The target was a DUF3942 domain-containing protein from Bacillaceae.

Target sequence: MDRKEIADKIRQSVIDKDKELIVDTIDKLKDSIARFYIHDVALKAKYPELSWKITTEPEGIKFNYKNTSLIVLLNQEDYKITVSKKTADDETVLDEIVANNGKLTCHDGEFNIDEVDDYLAKCFATLLD

Starting binder sequence: SKKELRRAARKAAFESYRDNSGSDFKASARELRDMALYVIQAIGEAASEGEPLTVEELFDEDDPDLAEDLKDAGITRKQQRAIMKAAKKLE

Predicted structure:
């Protein structure tokens, strides 16, 4: 095995680990939204206009309240997670999450799962007033 | 009744998985995660319709209807126990 072949295998190993990290991240996003639903909303009050759906093509989760949706999707071609707000008249990208060299980044810098709180607020805070 | 609520919630969870999955349930790690989310969704809907329901109550092995509901969904007892474990982590 020559130096070029070794370098290519190392590069591929890094790429594969980044893909695993982003797949783990979409799973954590699904879990975070489900925990919000279970612990903070549904088990404590009746919310008849609240629904959600897990999807597989593209993989993700859609969380609905009234006419507004938080949509989190994994694009399996480029391994990018897109976070969107959809209303009746508009769809806005709130964030994009990628993995590079073992690190998750988003629009505000390093991605942390606590960003879900900001996504929920951007989607639903104005509906609660 | 709580018996009817358990059956409805189990059915809703299993049908949601079937309707949204591209393949049969084989209880891989990712399939268990997704099924656990559908279980939690079904429990939340049951709570909003009436009485609270826990994951443990949903899969109570002393429930005489459980075996039939699992068979109808093509889910083994081993798989059901894995689903319960995964869903309890979210509860």
């Amino acid at each position: 095995m020559d130096r070029k072949e070794i370098a290519d295998k190392i590069r591929q190993s890094v790429i594969d680990k980044d893909k695993e990290l982003i797949v783990d991240t979409i799973d954590k996003l699904k879990d975070s939204i489900a925990r919000f639903y279970i612990h903070d909303v549904a088990l404590k009050a009746k919310y008849p206009e609240l629904s959600w759906k897990i999807t597989t093509e593209p993989e993700g989760i859609k969380f609905n309240y009234k006419n507004t949706s938080l949509i989190v999707l994994l694009n399996q071609e480029d391994y990018k997670i897109t976070v969107s707000k959809k209303t009746a008249d508009d769809e806005t990208v709130l964030d994009e999450i990628v993995a590079n060299n073992g690190k998750l980044t988003c629009h505000d810098g390093e991605f942390n799962i606590d960003e879900v709180d900001d996504y929920l607020a951007k989607c639903f805070a104005t509906l609660l007033d | 009744s709580k018996k009817e609520l358990r059956r409805a919630a189990r059915k809703a969870a299993f049908e949601s998985y079937r309707d949204n999955s591209g393949s049969d349930f084989k209880a891989s790690a990712r399939e268990l995660r997704d099924m656990a989310l559908y279980v939690i969704q079904a429990i939340g809907e049951a709570a909003s319709e009436g009485e609270p329901l826990t994951v443990e109550e949903l899969f109570d092995e002393d429930d005489p209807d459980l075996a039939e509901d699992l068979k109808d969904a093509g889910i083994t007892r081993k798989q059901q126990r894995a689903i319960m474990k995964a869903a309890k982590k979210l509860e």

All structures, and the direction of every change in binding, came from computation and were not checked by experiment.

## D34L/Q41E

The first mutant altered two residues in helix 2 of the starting binder, the initial reference. D34 formed a salt bridge with target K30, while Q41 lay against target W52 and hydrogen-bonded to it. Predicted affinity fell with D34L/Q41E. The mutant could not be placed reliably on the target. Loss of the salt bridge was a plausible cause, but the two substitutions were not separated.

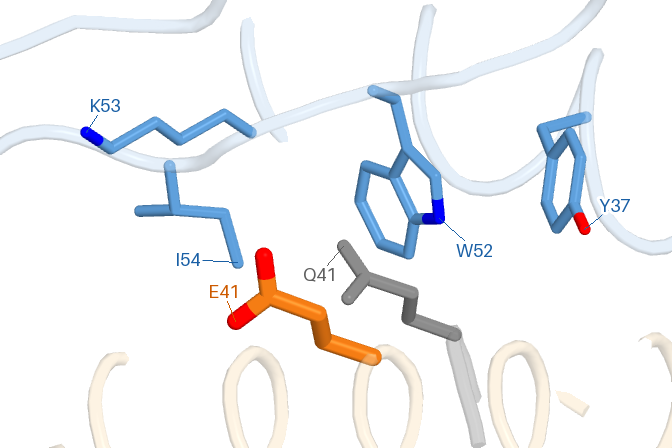
Q41E near target Y37, W52, K53 and I54, with the old side chain in gray, the new one in orange and target residues in blue. In every panel, a dashed line is a polar contact in that particular model; a bond that most other predictions lack is treated as absent in the text.

## D34Y

D34Y alone exchanged the acidic partner of target K30 for an aromatic residue. The substitution was predicted to be harmful. No dependable bound structure emerged, although the result suggested that a large, neutral ring could not stand in for a small carboxylate beside the lysine.

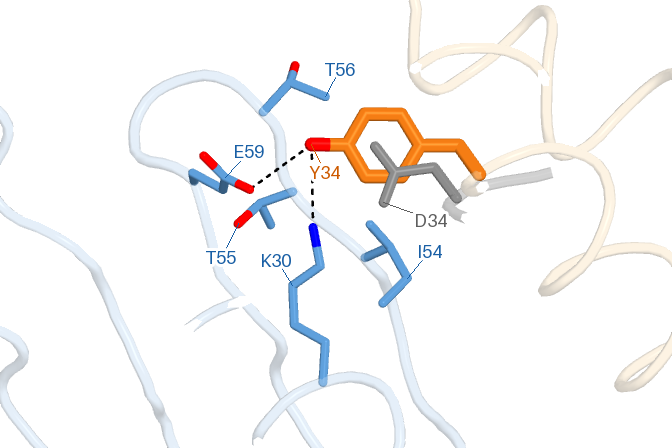
D34Y with target K30, I54, T55, T56 and E59.

## R30G/L90R

Binder R30, in helix 2, touched target V23 and formed salt bridges with D27 and E59, close to the like charge of K30. Binder L90, in helix 5, rested against target D31 and hydrogen-bonded through its backbone to H39. With R30G/L90R, predicted affinity decreased, and the binding geometry was uncertain. Glycine removed a charged side chain and tends to destabilize helices, while arginine added charge at a packing position. Either could have contributed.

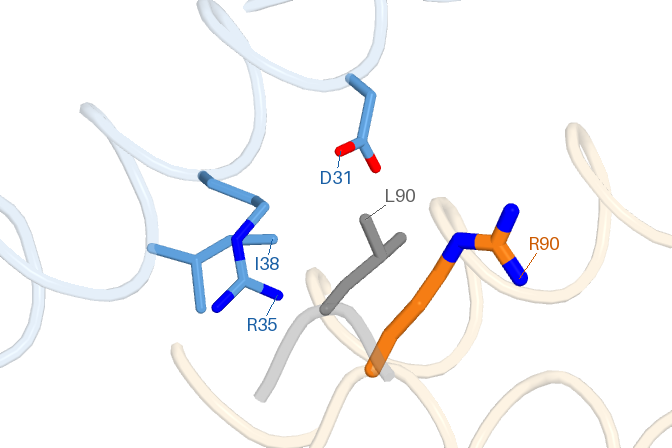
L90R beside target D31, R35 and I38.

## L37V

L37V shortened a helix 2 side chain that contacted target K30, W52 and I54. Predicted affinity fell, and the complex was too uncertain for new contacts to be assigned. Valine is also hydrophobic, but it probably lacked the reach of leucine, and its branching near the backbone is less suited to a helix.

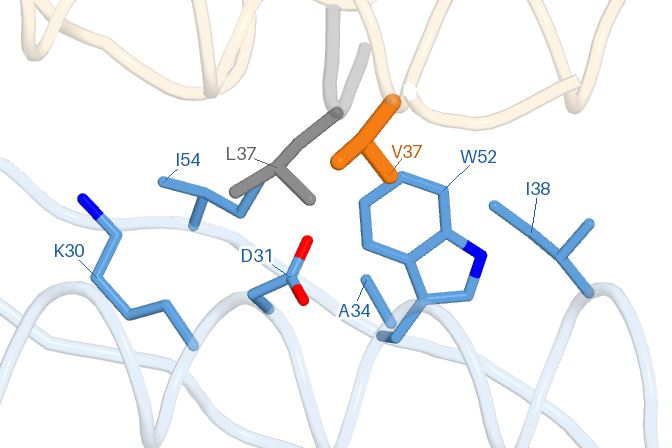
L37V among target K30, D31, A34, I38, W52 and I54.

## Y38M

Y38M replaced a helix 2 tyrosine that lay against target I54 and hydrogen-bonded to its backbone. Predicted affinity was essentially unchanged, and the starting binder remained the reference. Methionine kept the I54 packing without the hydrogen bond. The backbone of binder S21 gained a bond to target T56, while binder L37, Q41 and L90 lost some interactions. Nonpolar contact with I54 may therefore have mattered more than the tyrosine hydroxyl.

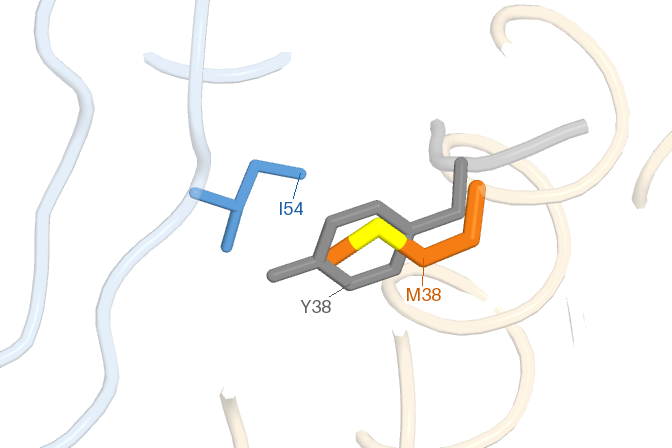
Y38M next to target I54.

## F25K

F25K put lysine in a binder loop where phenylalanine had no persistent contact with the target. Predicted affinity rose sharply, and this mutant became the reference. K25 also had no lasting target partner. Elsewhere, the hydrogen bond from binder Q41 moved to the backbone of target W52, the backbone of binder E45 bonded to target Y37, and binder D34 came near the like charge of target D27. Direct contacts at position 25 did not explain the gain; an indirect effect on the loop or the seating of helix 2 was possible.

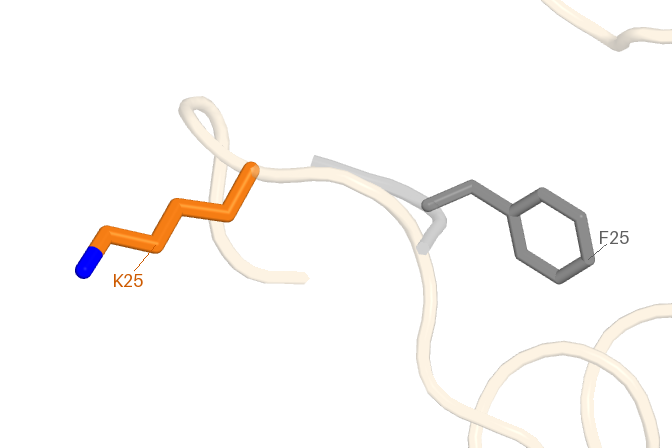
F25K, with the old binder superimposed on the new pose and no target residue near enough to be drawn.

## L37W/P52E

This mutant enlarged binder L37, which touched target K30, W52 and I54, and replaced the loop residue P52, which had no regular target contact. The modelled interface deteriorated greatly. The binder shifted, with W37 contacting target D27, K30, D31 and I54 and hydrogen-bonding to D27, and E52 reaching target L43. Binder R30 lost its contact with target V23 and its salt bridge to D27. The bulky indole may have displaced helix 2, although a contribution from P52E could not be excluded.

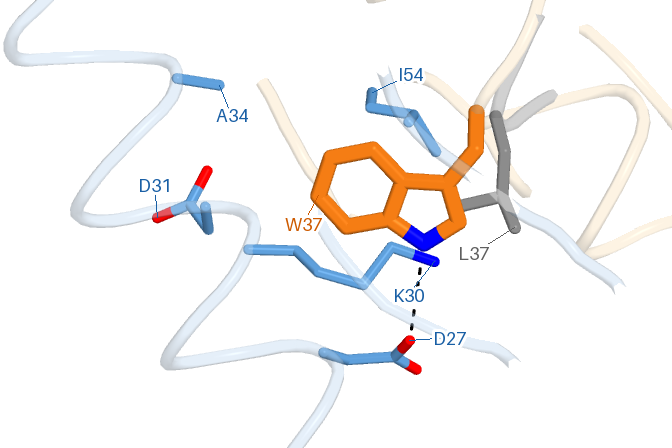
L37W with target D27, K30, D31, A34 and I54, with the old binder overlaid on the new pose.

## D24L/D34Y

Binder D24 lay in a loop without a stable target partner. In the current reference, D34 paired with target K30, touched I54 and sat near D27. D24L/D34Y was predicted to be very harmful and yielded no trustworthy complex. This agreed with the earlier result for D34Y alone and again pointed to the lost salt bridge, but the share due to D24L was unknown.

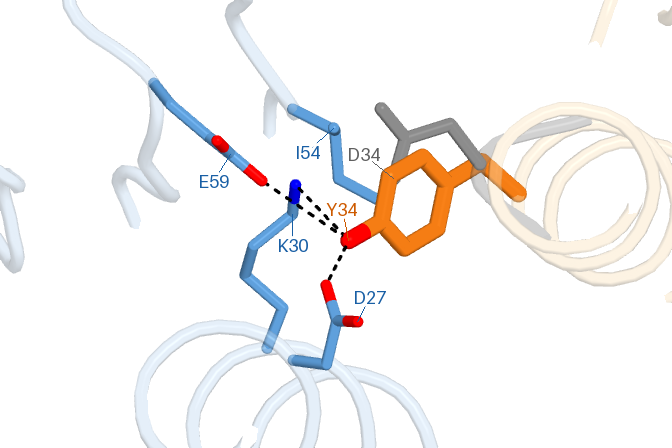
D34Y near target D27, K30, I54 and E59.

## L37W/Q41E

Both substituted residues faced target W52: binder L37 touched it along with K30 and I54, and binder Q41 packed against it and bonded to its backbone. Predicted affinity decreased for L37W/Q41E. W37 now hydrogen-bonded to target D31 and contacted D31, A34, R35, I38, H39 and W52, having left K30 and I54. E41 touched target I38 and W52 and bonded to the latter, while binder R33 lost its salt bridge to target D27. The broader tryptophan contacts apparently did not compensate for those lost, though neither substitution was tested alone.

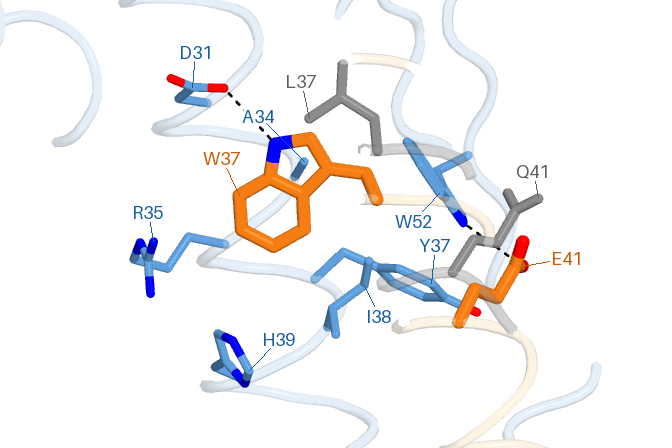
L37W/Q41E with target D31, A34, R35, Y37, I38, H39 and W52.

## E91K

E91K reversed the side-chain charge of the binder's last residue, whose backbone hydrogen-bonded to target H39. A large fall in predicted affinity followed. K91 only grazed target R35 and H39, and binder Q41, E45 and S48 lost interactions with target W52, Y37 and K46, respectively. Repulsion from R35 may have loosened the terminus and disturbed the wider interface.

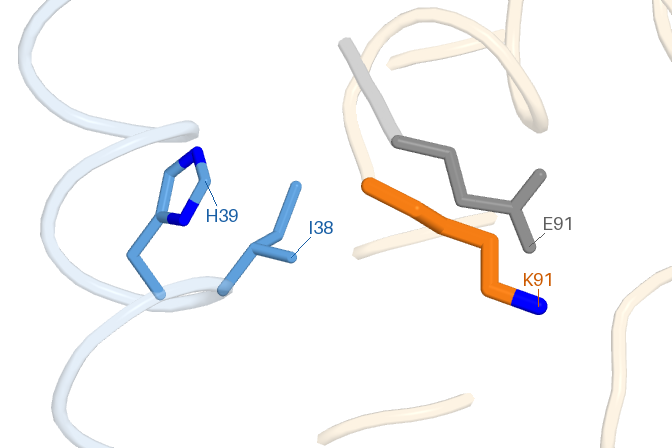
E91K beside target I38 and H39.

## L90F

L90F introduced an aromatic ring where leucine lay against target D31 and R35 and made a backbone hydrogen bond to H39. The modelled interface deteriorated markedly. F90 retained all these contacts, but helix 2 changed partners. Binder L37 exchanged target I54 for A34, binder Y38 gained target W52, and the hydrogen bonds from Q41 and E45 to target W52 and Y37 disappeared. The larger ring seemed to be accommodated at the expense of the fit elsewhere.

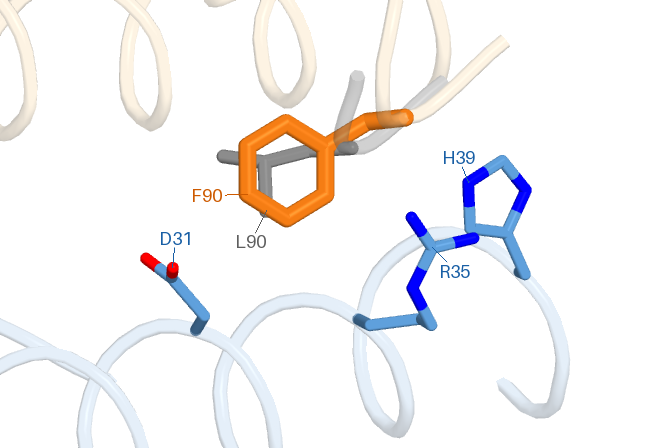
L90F with target D31, R35 and H39.

## S16N/D24L

Neither binder S16, in helix 1, nor the loop residue D24 contacted the target consistently. Predicted affinity increased with S16N/D24L, and both substitutions joined F25K in the new reference. The new residues likewise made no lasting contacts, so the interface offered no explanation. An effect on the binder's own conformation or charge was conceivable, but could not be assigned to either substitution.

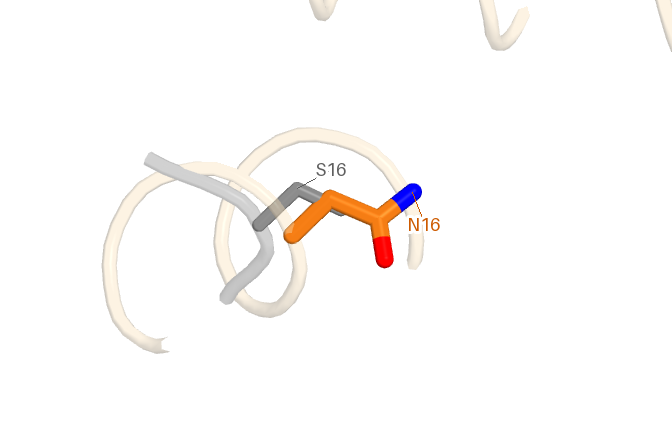
S16N, with no target residue close enough to be shown.

## L37D

L37D placed a carboxylate where leucine met target K30, W52 and I54. Predicted affinity fell steeply, and no reliable binding mode was found. Burying a short, charged side chain against W52 and I54 was probably costly despite the nearby lysine. Together with the valine and tryptophan mutants, this suggested a need for both the size and the hydrophobicity of leucine.

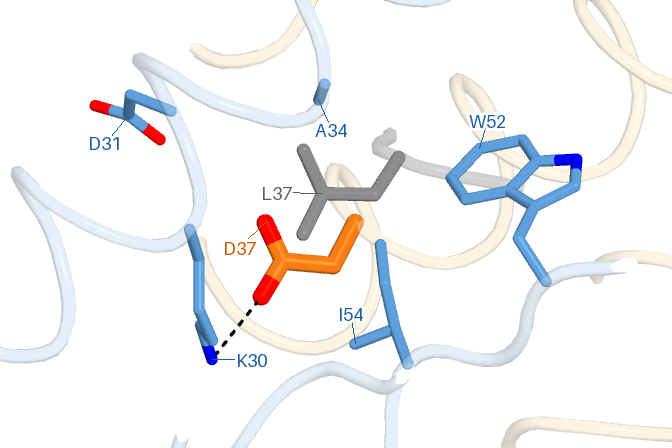
L37D among target K30, D31, A34, W52 and I54.

## L90Y

Tyrosine replaced binder L90, which still touched target D31 and R35 and bonded through its backbone to H39. L90Y was predicted to be strongly harmful. Y90 preserved those interactions and added a hydrogen bond to target D31 and contact with A34. However, binder E45 and S48 lost hydrogen bonds to target Y37 and A42. As with phenylalanine, aromatic bulk here appeared to unsettle helix 2.

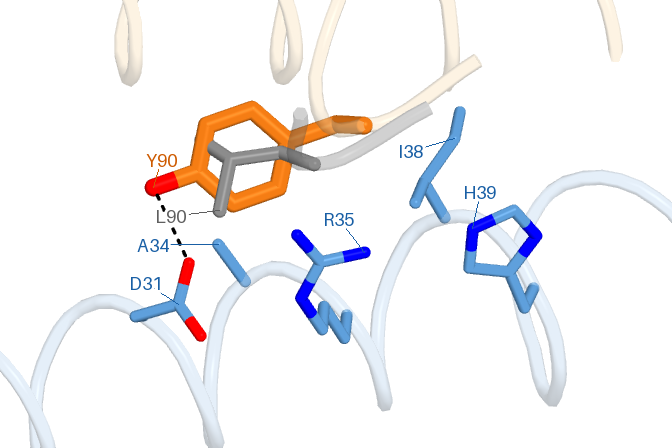
L90Y near target D31, A34, R35, I38 and H39.

## G44W/L90Y

Binder G44, in helix 2, made only marginal contact with target Y37, I38 and A42. G44W was combined with L90Y, which replaced the leucine adjoining target D31, R35 and H39. Predicted affinity decreased greatly. W44 spread across target Y37, I38, A42, K44 and A45, while Y90 touched R35 and I38 and bonded to D31 and H39. Binder R33 lost its salt bridge to target D31. Since L90Y alone had caused a large predicted loss, the result showed only that G44W did not rescue it.

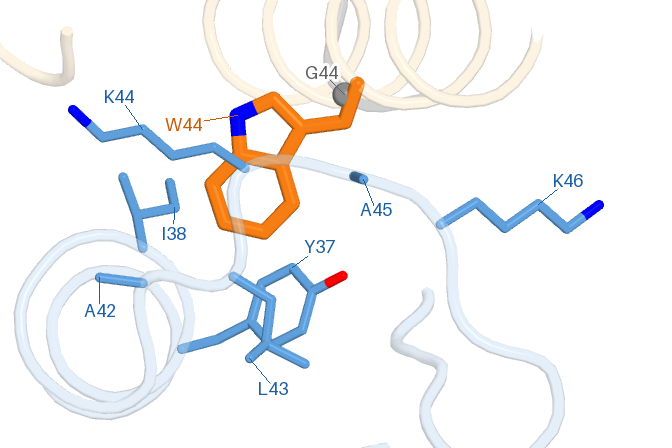
G44W with target Y37, I38 and A42 through K46, with the old binder superimposed on the new pose.

## Y38R

Y38R put a positive charge in place of the tyrosine that packed against target I54 and bonded to its backbone. The modelled interface deteriorated severely. R38 scarcely reached target I54 and T56, and binder D34, L37 and E45 lost interactions with target I54, K30 and Y37, respectively. Given that methionine had been tolerated, the likely cause was the loss of nonpolar packing on I54.

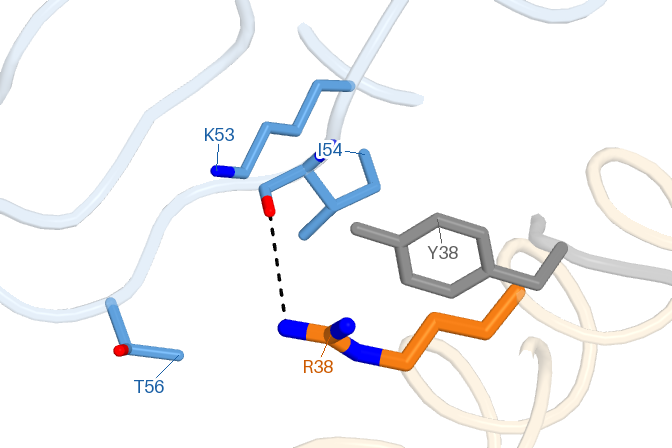
Y38R beside target K53, I54 and T56.

## Final design and target preferences

The best design carried S16N/D24L/F25K. Its predicted affinity was far above that of the starting binder, and its interface was modelled with confidence.

Final binder sequence: SKKELRRAARKAAFENYRDNSGSLKKASARELRDMALYVIQAIGEAASEGEPLTVEELFDEDDPDLAEDLKDAGITRKQQRAIMKAAKKLE

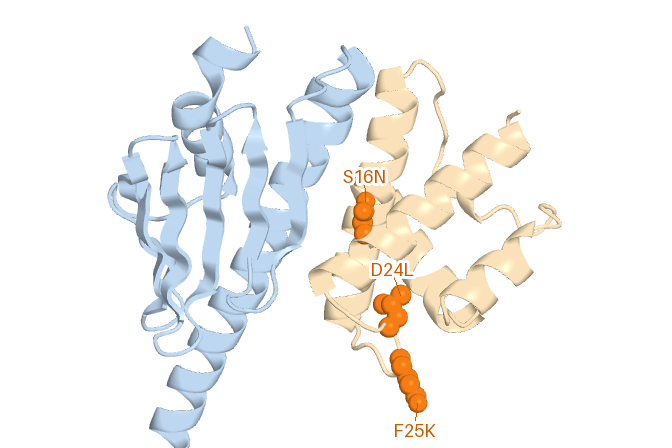
The final complex, with the target in pale blue, the binder in pale orange and the S16N/D24L/F25K side chains as orange spheres.

The predictions favored an interface carried mainly by binder helix 2. At one end, R30 and R33 paired with the target's acidic D27, D31 and E59, and an aspartate at position 34 paired with target K30. In the middle, the target's W52 and I54 surface was best served by leucine at 37 and by tyrosine or methionine at 38, with binder I40 against target I38 and Q41 bonded to the W52 backbone. Farther along, binder E45, S48 and E49 made polar contacts with target Y37, A42 and K46, though these positions were never varied. The binder's C-terminal K89, L90 and E91 engaged target D31, R35 and H39, with leucine preferred at 90 and glutamate over lysine at 91.

The predictions disfavored losing the acid at 34, shortening or charging residue 37, arginine at 38 and aromatic rings at 90. Glycine at 30, tryptophan at 37 and glutamate at 41 fared poorly too, but were seen only in double mutants. Larger side chains that added local contacts tended to cost others elsewhere. Both predicted gains came from leaving the contacting residues intact and substituting positions outside the interface.